# Fitting a helical minibinder to a charged patch of RecX

How does a small protein grip a surface where greasy and charged groups sit side by side? This site on the regulatory protein RecX from Cardiobacteriaceae, possibly represented here by just one domain, sets leucines, alanines and a tryptophan among arginines and glutamates. A binder has to cover the nonpolar parts without stranding a charge away from water.

The target sequence: MKNDELARDFERRCLALLAQREYSRAELAAKAADIAPEIVSAVLDKLAADGWQSDQRFCAVWVRSKAERGDGAQKIRQALKQRGIADALIAEQCAQFDWFALAERLYRKKYTKPAHDLKEQAKRQRFLAQRGFSFAEIRHAQSVFESEHHDAHAEHR

The starting minibinder, 85 residues long: MSEKEKKEKKDFANKLAFQLLKRVLRLREMGISEEEFKAPLKKIVGVKSDEELKEIIKKGLDTSSFSPEEKKEWEELKKKLEEEL

The two are predicted to dock like this:
Amino acid sequence: MKNDELARDFERRCLALLAQREYSRAELAAKAADIAPEIVSAVLDKLAADGWQSDQRFCAVWVRSKAERGDGAQKIRQALKQRGIADALIAEQCAQFDWFALAERLYRKKYTKPAHDLKEQAKRQRFLAQRGFSFAEIRHAQSVFESEHHDAHAEHR
Amino acid sequence: MSEKEKKEKKDFANKLAFQLLKRVLRLREMGISEEEFKAPLKKIVGVKSDEELKEIIKKGLDTSSFSPEEKKEWEELKKKLEEEL
């Protein structure tokens, strides 16, 4: 297969993927293990220059989607790094969200009553840590929840 | 969900739909079949029939959050999508 045919075929495959969702440059490059690197680079440069592919758009969509699903910033950053997104771009997109407030929202969604002992408290900390929230964000969410539920139970009892 | 959060989610979805629709039209220009073209369009806009697809494309995306350049691009895209439908 001539180089022009390989490039057009790869470009078509990339556009088919991009029609389903945003992809990072690195994600698309990983799908081209059977193609000469100079061809892959040329096609991906063209797709980016024409605006079909954008790491900036990919990152923005990823952060918003995962934050809406209750993922914390640490998990989101790690996933974006694995997909070839630069640290500066990750930081820029993550800075647009209040991770302390998002930790509170997830905690309220998951739990309806204060933790009854230290074992349950630790279990809840592990749950939020697995979702990618920092210790500071988790402590904040627990503290706010306990204050709200302590005061609310006392008032309504 | 607050009215602000509802609007932000809708605006995000409209911009995402705009990007995906552009890519499907590009694939059509590169030679995919009419059926291969219509199926992803219906998925992107959330309809099940060709008639509903025609109606929703004619109605158009809510572009209130789009830049002037994005609005111009959308009107061009809309015309081309209508021609293919």
């Amino acid at each position: 297969m001539k180089n022009d045919e390989l490039a057009r075929d790869f470009e078509r495959r990339c556009l088919a993927l991009l029609a389903q969702r945003e992809y990072s440059r690195a994600e698309l490059a990983a799908k081209a293990a059977d193609i000469a690197p100079e061809i892959v680079s040329a096609v991906l440069d063209k797709l980016a220059a024409d605006g079909w592919q954008s790491d900036q758009r990919f990152c923005a969509v990823w952060v918003r989607s995962k934050a809406e699903r209750g993922d914390g910033a640490q998990k989101i950053r790690q996933a974006l790094k694995q997909r070839g997104i630069a640290d500066a771009l990750i930081a820029e997109q993550c800075a647009q969200f209040d991770w302390f407030a998002l930790a509170e929202r997830l905690y309220r969604k998951k739990y309806t009553k204060p933790a009854h002992d230290l074992k349950e408290q630790a279990k809840r900390q592990r749950f939020l840590a697995q979702r990618g929230f920092s210790f500071a964000e988790i402590r904040h969410a627990q503290s706010v929840f306990e204050s709200e539920h302590h005061d609310a139970h006392a008032e309504h009892r | 969900m607050s009215e602000k959060e509802k609007k932000e989610k809708k605006d995000f979805a409209n911009k995402l739909a705009f990007q995906l629709l552009k890519r499907v039209l590009r694939l059509r220009e590169m030679g995919i079949s009419e059926e291969e073209f219509k199926a992803p369009l219906k998925k992107i806009v959330g309809v099940k029939s060709d008639e509903e697809l025609k109606e929703i494309i004619k109605k158009g995306l809510d572009t209130s959050s789009f830049s002037p350049e994005e609005k111009k691009e959308w009107e061009e895209l809309k015309k081309k999508l209508e021609e293919e439908l």

All structures here were modelled, so every effect on binding is a prediction, not a measurement. A script chose the edits, always to the binder, and each variant was built on the running best and compared with it. At first, the binder met RecX through its first helix.

## 1. Leu20Phe/Val24Ile

Binder Leu20 rested against target Ala19 and Arg21, while Val24 only grazed Ala19. With both enlarged, predicted binding was greatly reduced. The model could not place the binder reliably. Crowding near target Ala19 was plausible, but neither edit could be blamed alone.

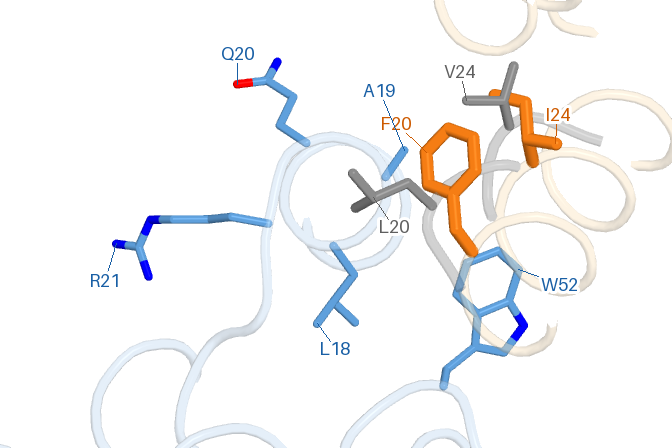
Leu20Phe/Val24Ile near target Ala19 and Arg21, with old side chains gray, new ones orange and target residues blue. Here and below, any dashes link polar atoms that lie close in one sampled model; some don't hold up in repeat predictions, and the text doesn't count them.

## 2. Arg23Gln

Binder Arg23 lay against target Leu18, Ala19 and Trp52, hydrogen-bonded to the Leu18 backbone and formed a salt bridge with Glu22, though it sat near the like-charged Arg57. Glutamine made the modelled interaction much weaker. No dependable complex emerged, leaving it unclear which of arginine's roles glutamine had failed to replace.

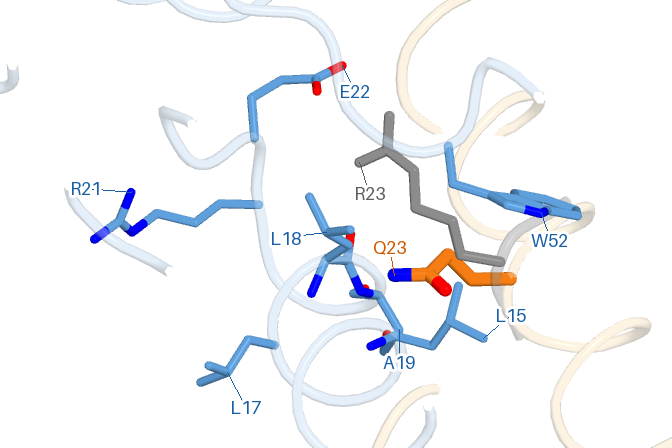
Arg23Gln, overlaid on the earlier pose, with target Leu18, Ala19, Glu22 and Trp52.

## 3. Phe12Glu

The binder's Phe12 ring leaned on target Val61 and Arg64. The glutamate variant was far less likely to bind, by the model, and had no settled position. A nearby arginine might seem to invite an acid, but this spot probably needed nonpolar surface.

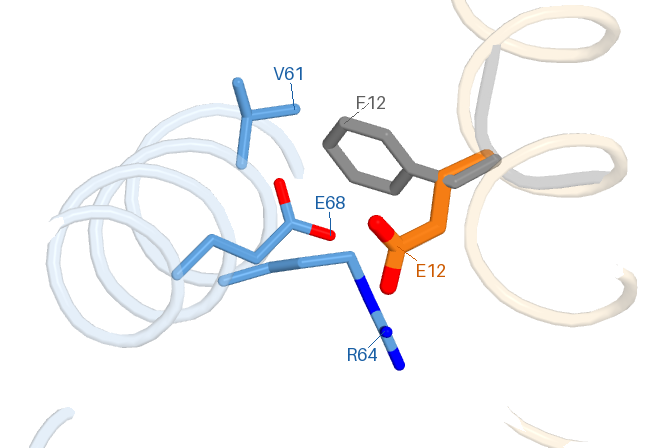
Phe12Glu, overlaid on the earlier pose, with target Val61, Arg64 and Glu68.

## 4. Arg26His

Binder Arg26 stretched across target Leu15 and Trp52. Predicted binding was much weaker with histidine, and the placement became uncertain. A short, mostly neutral ring may have been a poor substitute for a long, positive chain.

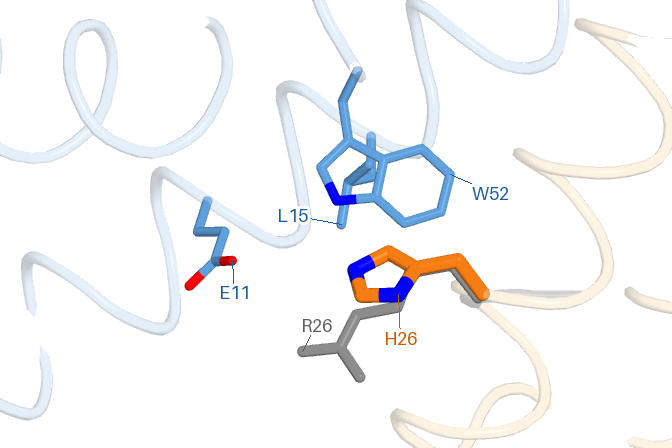
Arg26His, overlaid on the earlier pose, with target Glu11, Leu15 and Trp52.

## 5. Arg26Ile/Met30Ser

Binder Arg26 and Met30 both touched target Leu15, with Arg26 also reaching Trp52 and Met30 reaching Arg12. The pair of edits sharply reduced predicted binding. No trustworthy arrangement remained; shortening both side chains may have uncovered Leu15, though their effects were not separated.

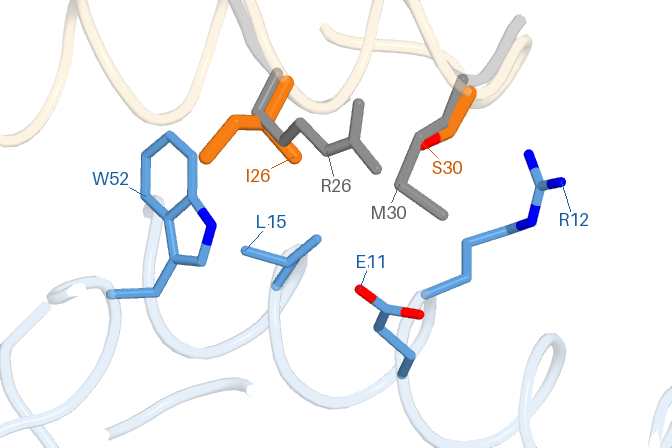
Arg26Ile/Met30Ser, overlaid on the earlier pose, with target Arg12, Leu15 and Trp52.

## 6. Arg26Tyr

Tyrosine took the place of the binder arginine lying against target Leu15 and Trp52. The modelled interaction got far weaker, with no reliable binding geometry. Aromatic rings often pair well with tryptophan, but here that apparently could not make up for lost flexibility or charge.

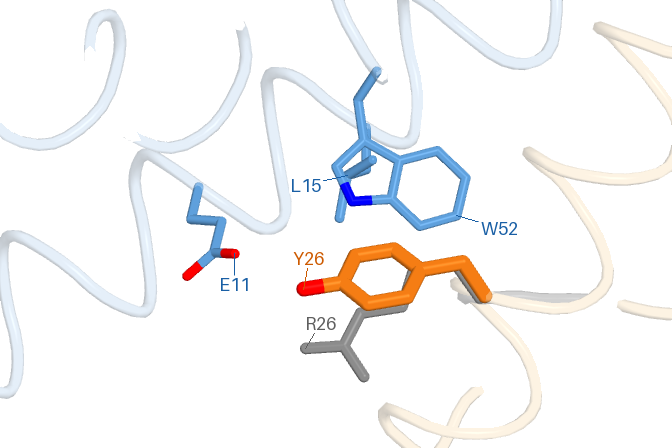
Arg26Tyr, overlaid on the earlier pose, with target Glu11, Leu15 and Trp52.

## 7. Leu20Gln

Binder Leu20, which touched target Ala19 and Arg21, became glutamine. Predicted binding was improved, and this variant became the running best.

Gln20 stayed against Ala19 and hydrogen-bonded to the backbone of target Ala19 and Gln20. Elsewhere, binder Arg23 gained a hydrogen bond to the Trp52 backbone, while Met30 lost touch with Leu15. Where a target helix ends, backbone carbonyls are often free, and an amide can probably satisfy them as leucine cannot.

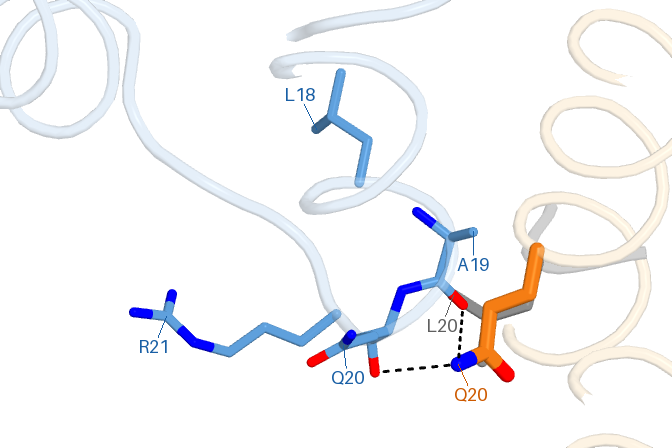
Leu20Gln with target Ala19, Gln20 and Arg21.

## 8. Arg26Tyr

In the new running best, binder Arg26 touched target Leu15 and Trp52, formed a salt bridge with Glu11 and sat near the positive Lys46. On this background, tyrosine made predicted binding much weaker.

The ring still met Leu15 and Trp52, but the salt bridge disappeared, as did binder Met30's contact with Glu11. Merely covering the nonpolar residues seemed insufficient.

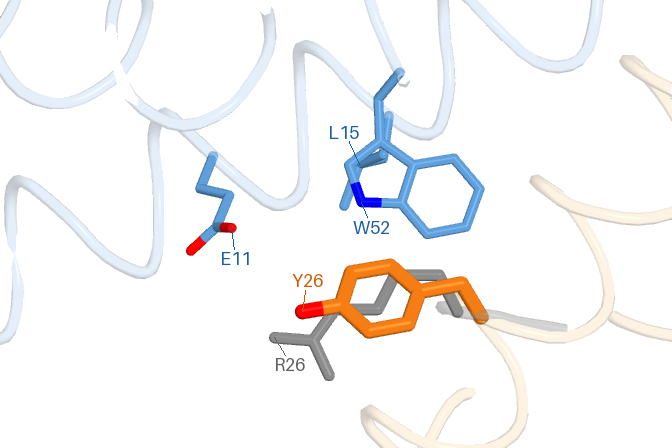
Arg26Tyr with target Glu11, Leu15 and Trp52.

## 9. Arg23Phe

Binder Arg23 now hydrogen-bonded to the backbone of both target Leu18 and Trp52, alongside its nonpolar contacts and its Glu22 salt bridge. By the model, the phenylalanine variant was far less likely to bind. It found no convincing position, perhaps because a broad ring did not fit where a slender chain had.

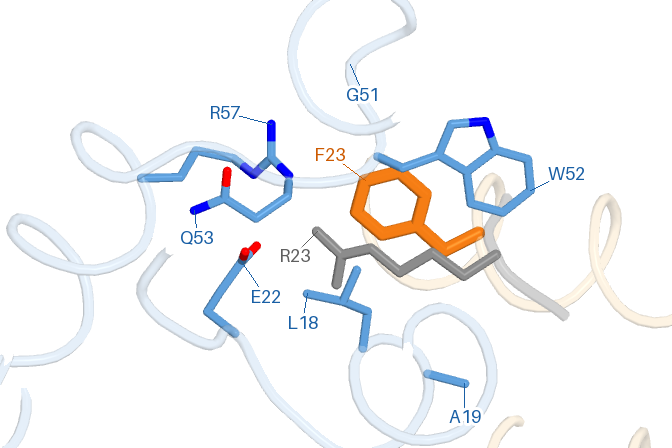
Arg23Phe with target Leu18, Ala19, Glu22 and Trp52.

## 10. Arg26Lys

Lysine replaced binder Arg26, the partner of target Glu11, Leu15 and Trp52. Predicted binding was essentially unchanged, and the running best kept arginine.

Lys26 retained only the Trp52 contact and was no longer close to Lys46. The Glu11 salt bridge was therefore dispensable in this variant. A long, flexible, positive side chain seemed to be what the accepted residues shared.

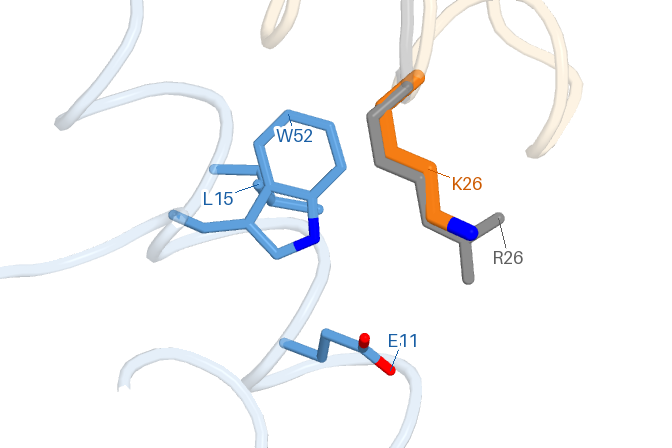
Arg26Lys with target Glu11, Leu15 and Trp52.

## 11. Gln19Ala/Glu84Leu

Binder Gln19 lay against target Arg57, whereas Glu84, in the fourth helix, had no lasting contact with RecX. The modelled interaction got weaker. Neither new residue engaged the target. Losing the Arg57 contact was the simplest explanation, although an indirect effect of Leu84 could not be excluded.

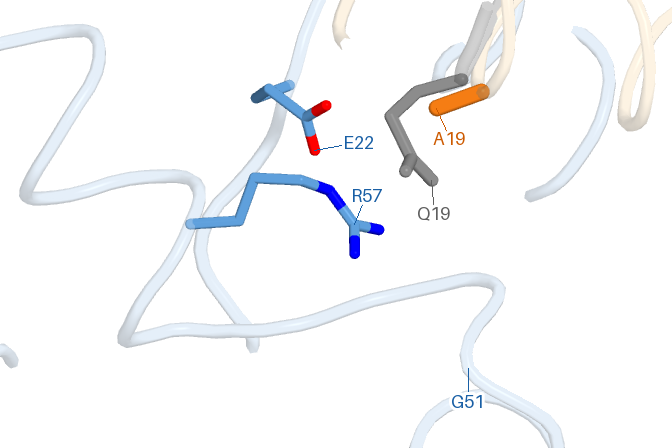
Gln19Ala with target Glu22, Gly51 and Arg57.

## 12. Leu27Ala

Binder Leu27 covered target Arg12, Leu15 and Ala16. Trimming it to alanine left predicted binding about the same, and the edit was not kept.

Ala27 reached only Leu15, but its neighbours adjusted. Binder Val24 met target Ala19 and Met30 regained Leu15, while Arg23 settled against Glu22 and gave up Ala19 and its Trp52 hydrogen bond. These shifts may have offset the smaller side chain.

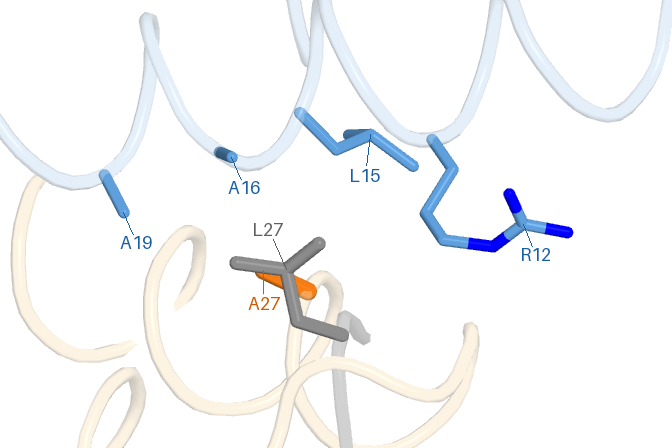
Leu27Ala with target Arg12, Leu15, Ala16 and Ala19.

## 13. Phe12Ile

Isoleucine replaced the binder ring that spanned target Val61 and Arg64. Predicted binding was greatly reduced. Ile12 touched Arg64 but missed Val61. Together with the glutamate result, this suggested that the position needed a ring's reach and flat face as well as its nonpolar character.

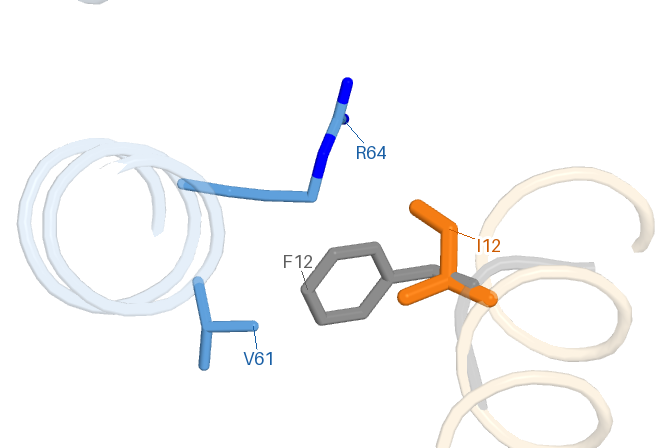
Phe12Ile with target Val61 and Arg64.

## 14. Lys9Gln/Arg23Trp

Binder Lys9 only brushed target Arg64, while Arg23 was nestled among Leu18, Ala19, Glu22 and Trp52. This variant was much less likely to bind, by the model, and could not be positioned with any certainty. Tryptophan's bulk was the natural suspect after phenylalanine, but Lys9Gln was never tested alone.

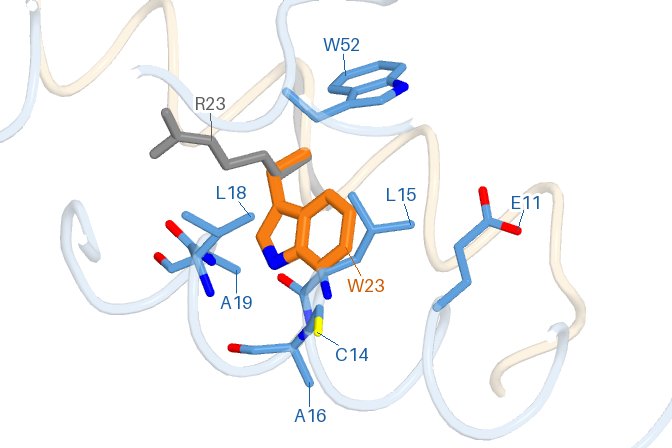
Arg23Trp, overlaid on the earlier pose, with target Leu15, Leu18, Ala19 and Trp52.

## 15. Glu8Asn/Leu27Met

Binder Glu8 made a backbone hydrogen bond to target Arg64, and Leu27 sat over Arg12, Leu15 and Ala16. Changing both made predicted binding far weaker. With no credible complex to inspect, the contacts offered no explanation, and either edit could have been responsible.

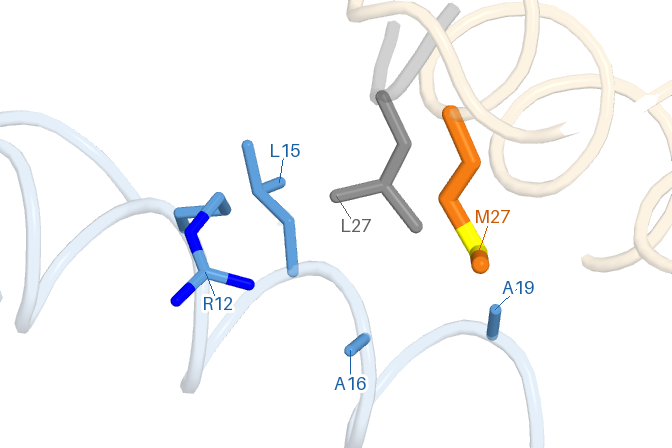
Leu27Met with target Arg12, Leu15, Ala16 and Ala19.

## 16. Leu27Val

Valine replaced binder Leu27 over target Arg12, Leu15 and Ala16. The modelled interaction got much weaker, and the binder lost its defined placement. Because alanine had been tolerated, smaller size could not explain this. Valine branches close to the backbone, which may have strained the helix or fitted the surface poorly.

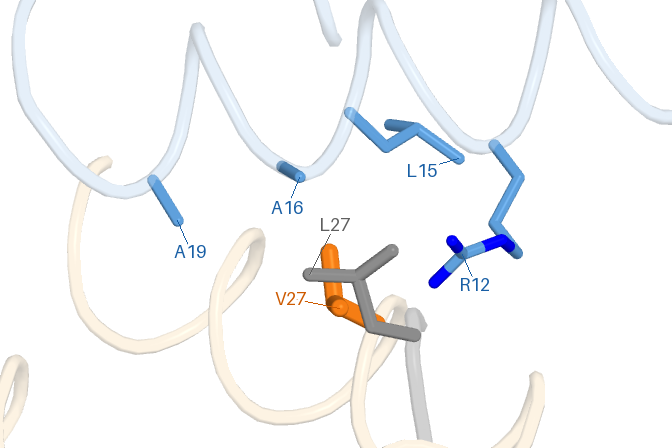
Leu27Val with target Arg12, Leu15, Ala16 and Ala19.

## 17. Arg23Pro

Proline replaced binder Arg23, with its backbone hydrogen bonds to target Leu18 and Trp52, its Glu22 salt bridge and its nonpolar contacts. Predicted binding was stronger, making this the running best.

Pro23 tucked against target Leu15, Leu18 and Ala19, and binder Gln19 gained a hydrogen bond to Arg57. Proline usually disrupts helices, but its compact ring apparently fitted this patch in a way that polar glutamine and bulky aromatics did not. Removing the positive charge near Arg57 may have helped, though those other substitutions removed it too.

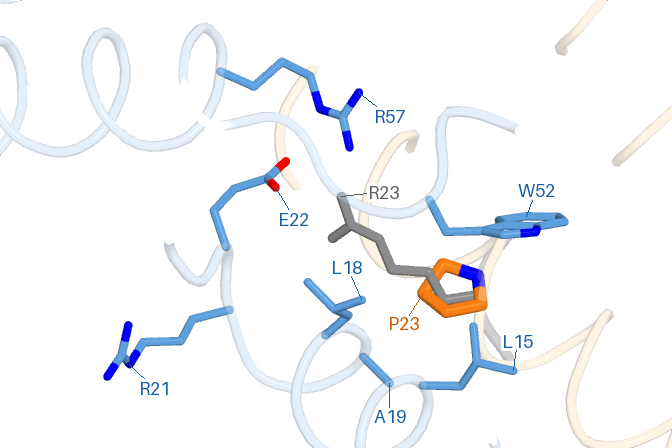
Arg23Pro with target Leu15, Leu18, Ala19 and Arg57.

## 18. Leu25Met/Pro40Phe

Neither binder Leu25, in the first helix, nor Pro40, in the second, had any consistent contact with RecX. With both replaced, predicted binding was improved, and the edits were kept.

Met25 stayed off the target, while Phe40 reached target Ala16 and Ala19. Small alanines leave room for a large ring, so the second helix probably added useful nonpolar contact. Neither edit was tried alone, so the credit belonged to the pair.

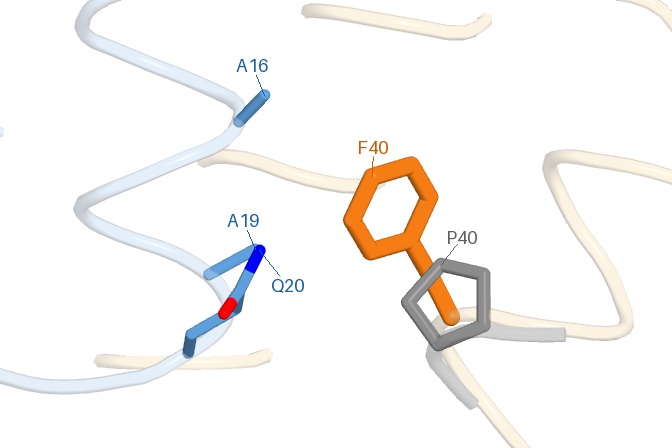
Pro40Phe with target Ala16, Ala19 and Gln20.

## What this target wants from a binder

The overall best design carried Leu20Gln/Arg23Pro/Leu25Met/Pro40Phe. Its predicted binding was far stronger than the starting design's, and its interface was modelled with confidence.

The final sequence: MSEKEKKEKKDFANKLAFQQLKPVMRLREMGISEEEFKAFLKKIVGVKSDEELKEIIKKGLDTSSFSPEEKKEWEELKKKLEEEL

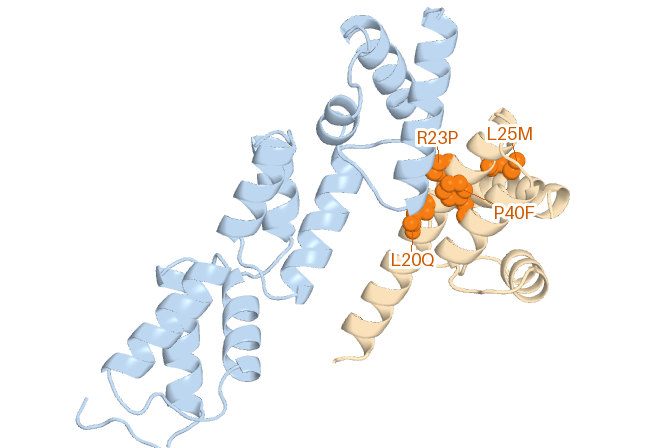
The whole final complex, with RecX pale blue, the binder pale orange and side chains that differ from the start as orange spheres.

The predictions favored close nonpolar cover of the target patch formed by Leu15, Ala16, Leu18, Ala19 and Trp52. Binder Pro23 sat at its centre, with Leu27 and Phe40 alongside, although Phe40 was only tested with Met25. At position 27, alanine served about as well as leucine. A separate anchor, binder Phe12, spanned target Val61 and Arg64 and appeared to need its ring.

Around the rim, the model preferred polar side chains with suitable partners: binder Gln20 for the backbone of target Ala19 and Gln20, and probably Gln19 for Arg57. Position 26 called for a long, positive residue beside Trp52, either arginine or lysine. Binder Lys9 paired with target Glu68, Lys22 touched Trp52, and Met30 met Arg8, Glu11 and Arg12, but none of these was tested on its own.

The predictions argued against glutamate or isoleucine at binder position 12, glutamine or large aromatics at 23, histidine or tyrosine at 26, and valine at 27. Throughout, they appeared to reward a shape that fitted the local surface more than added bulk or any particular salt bridge.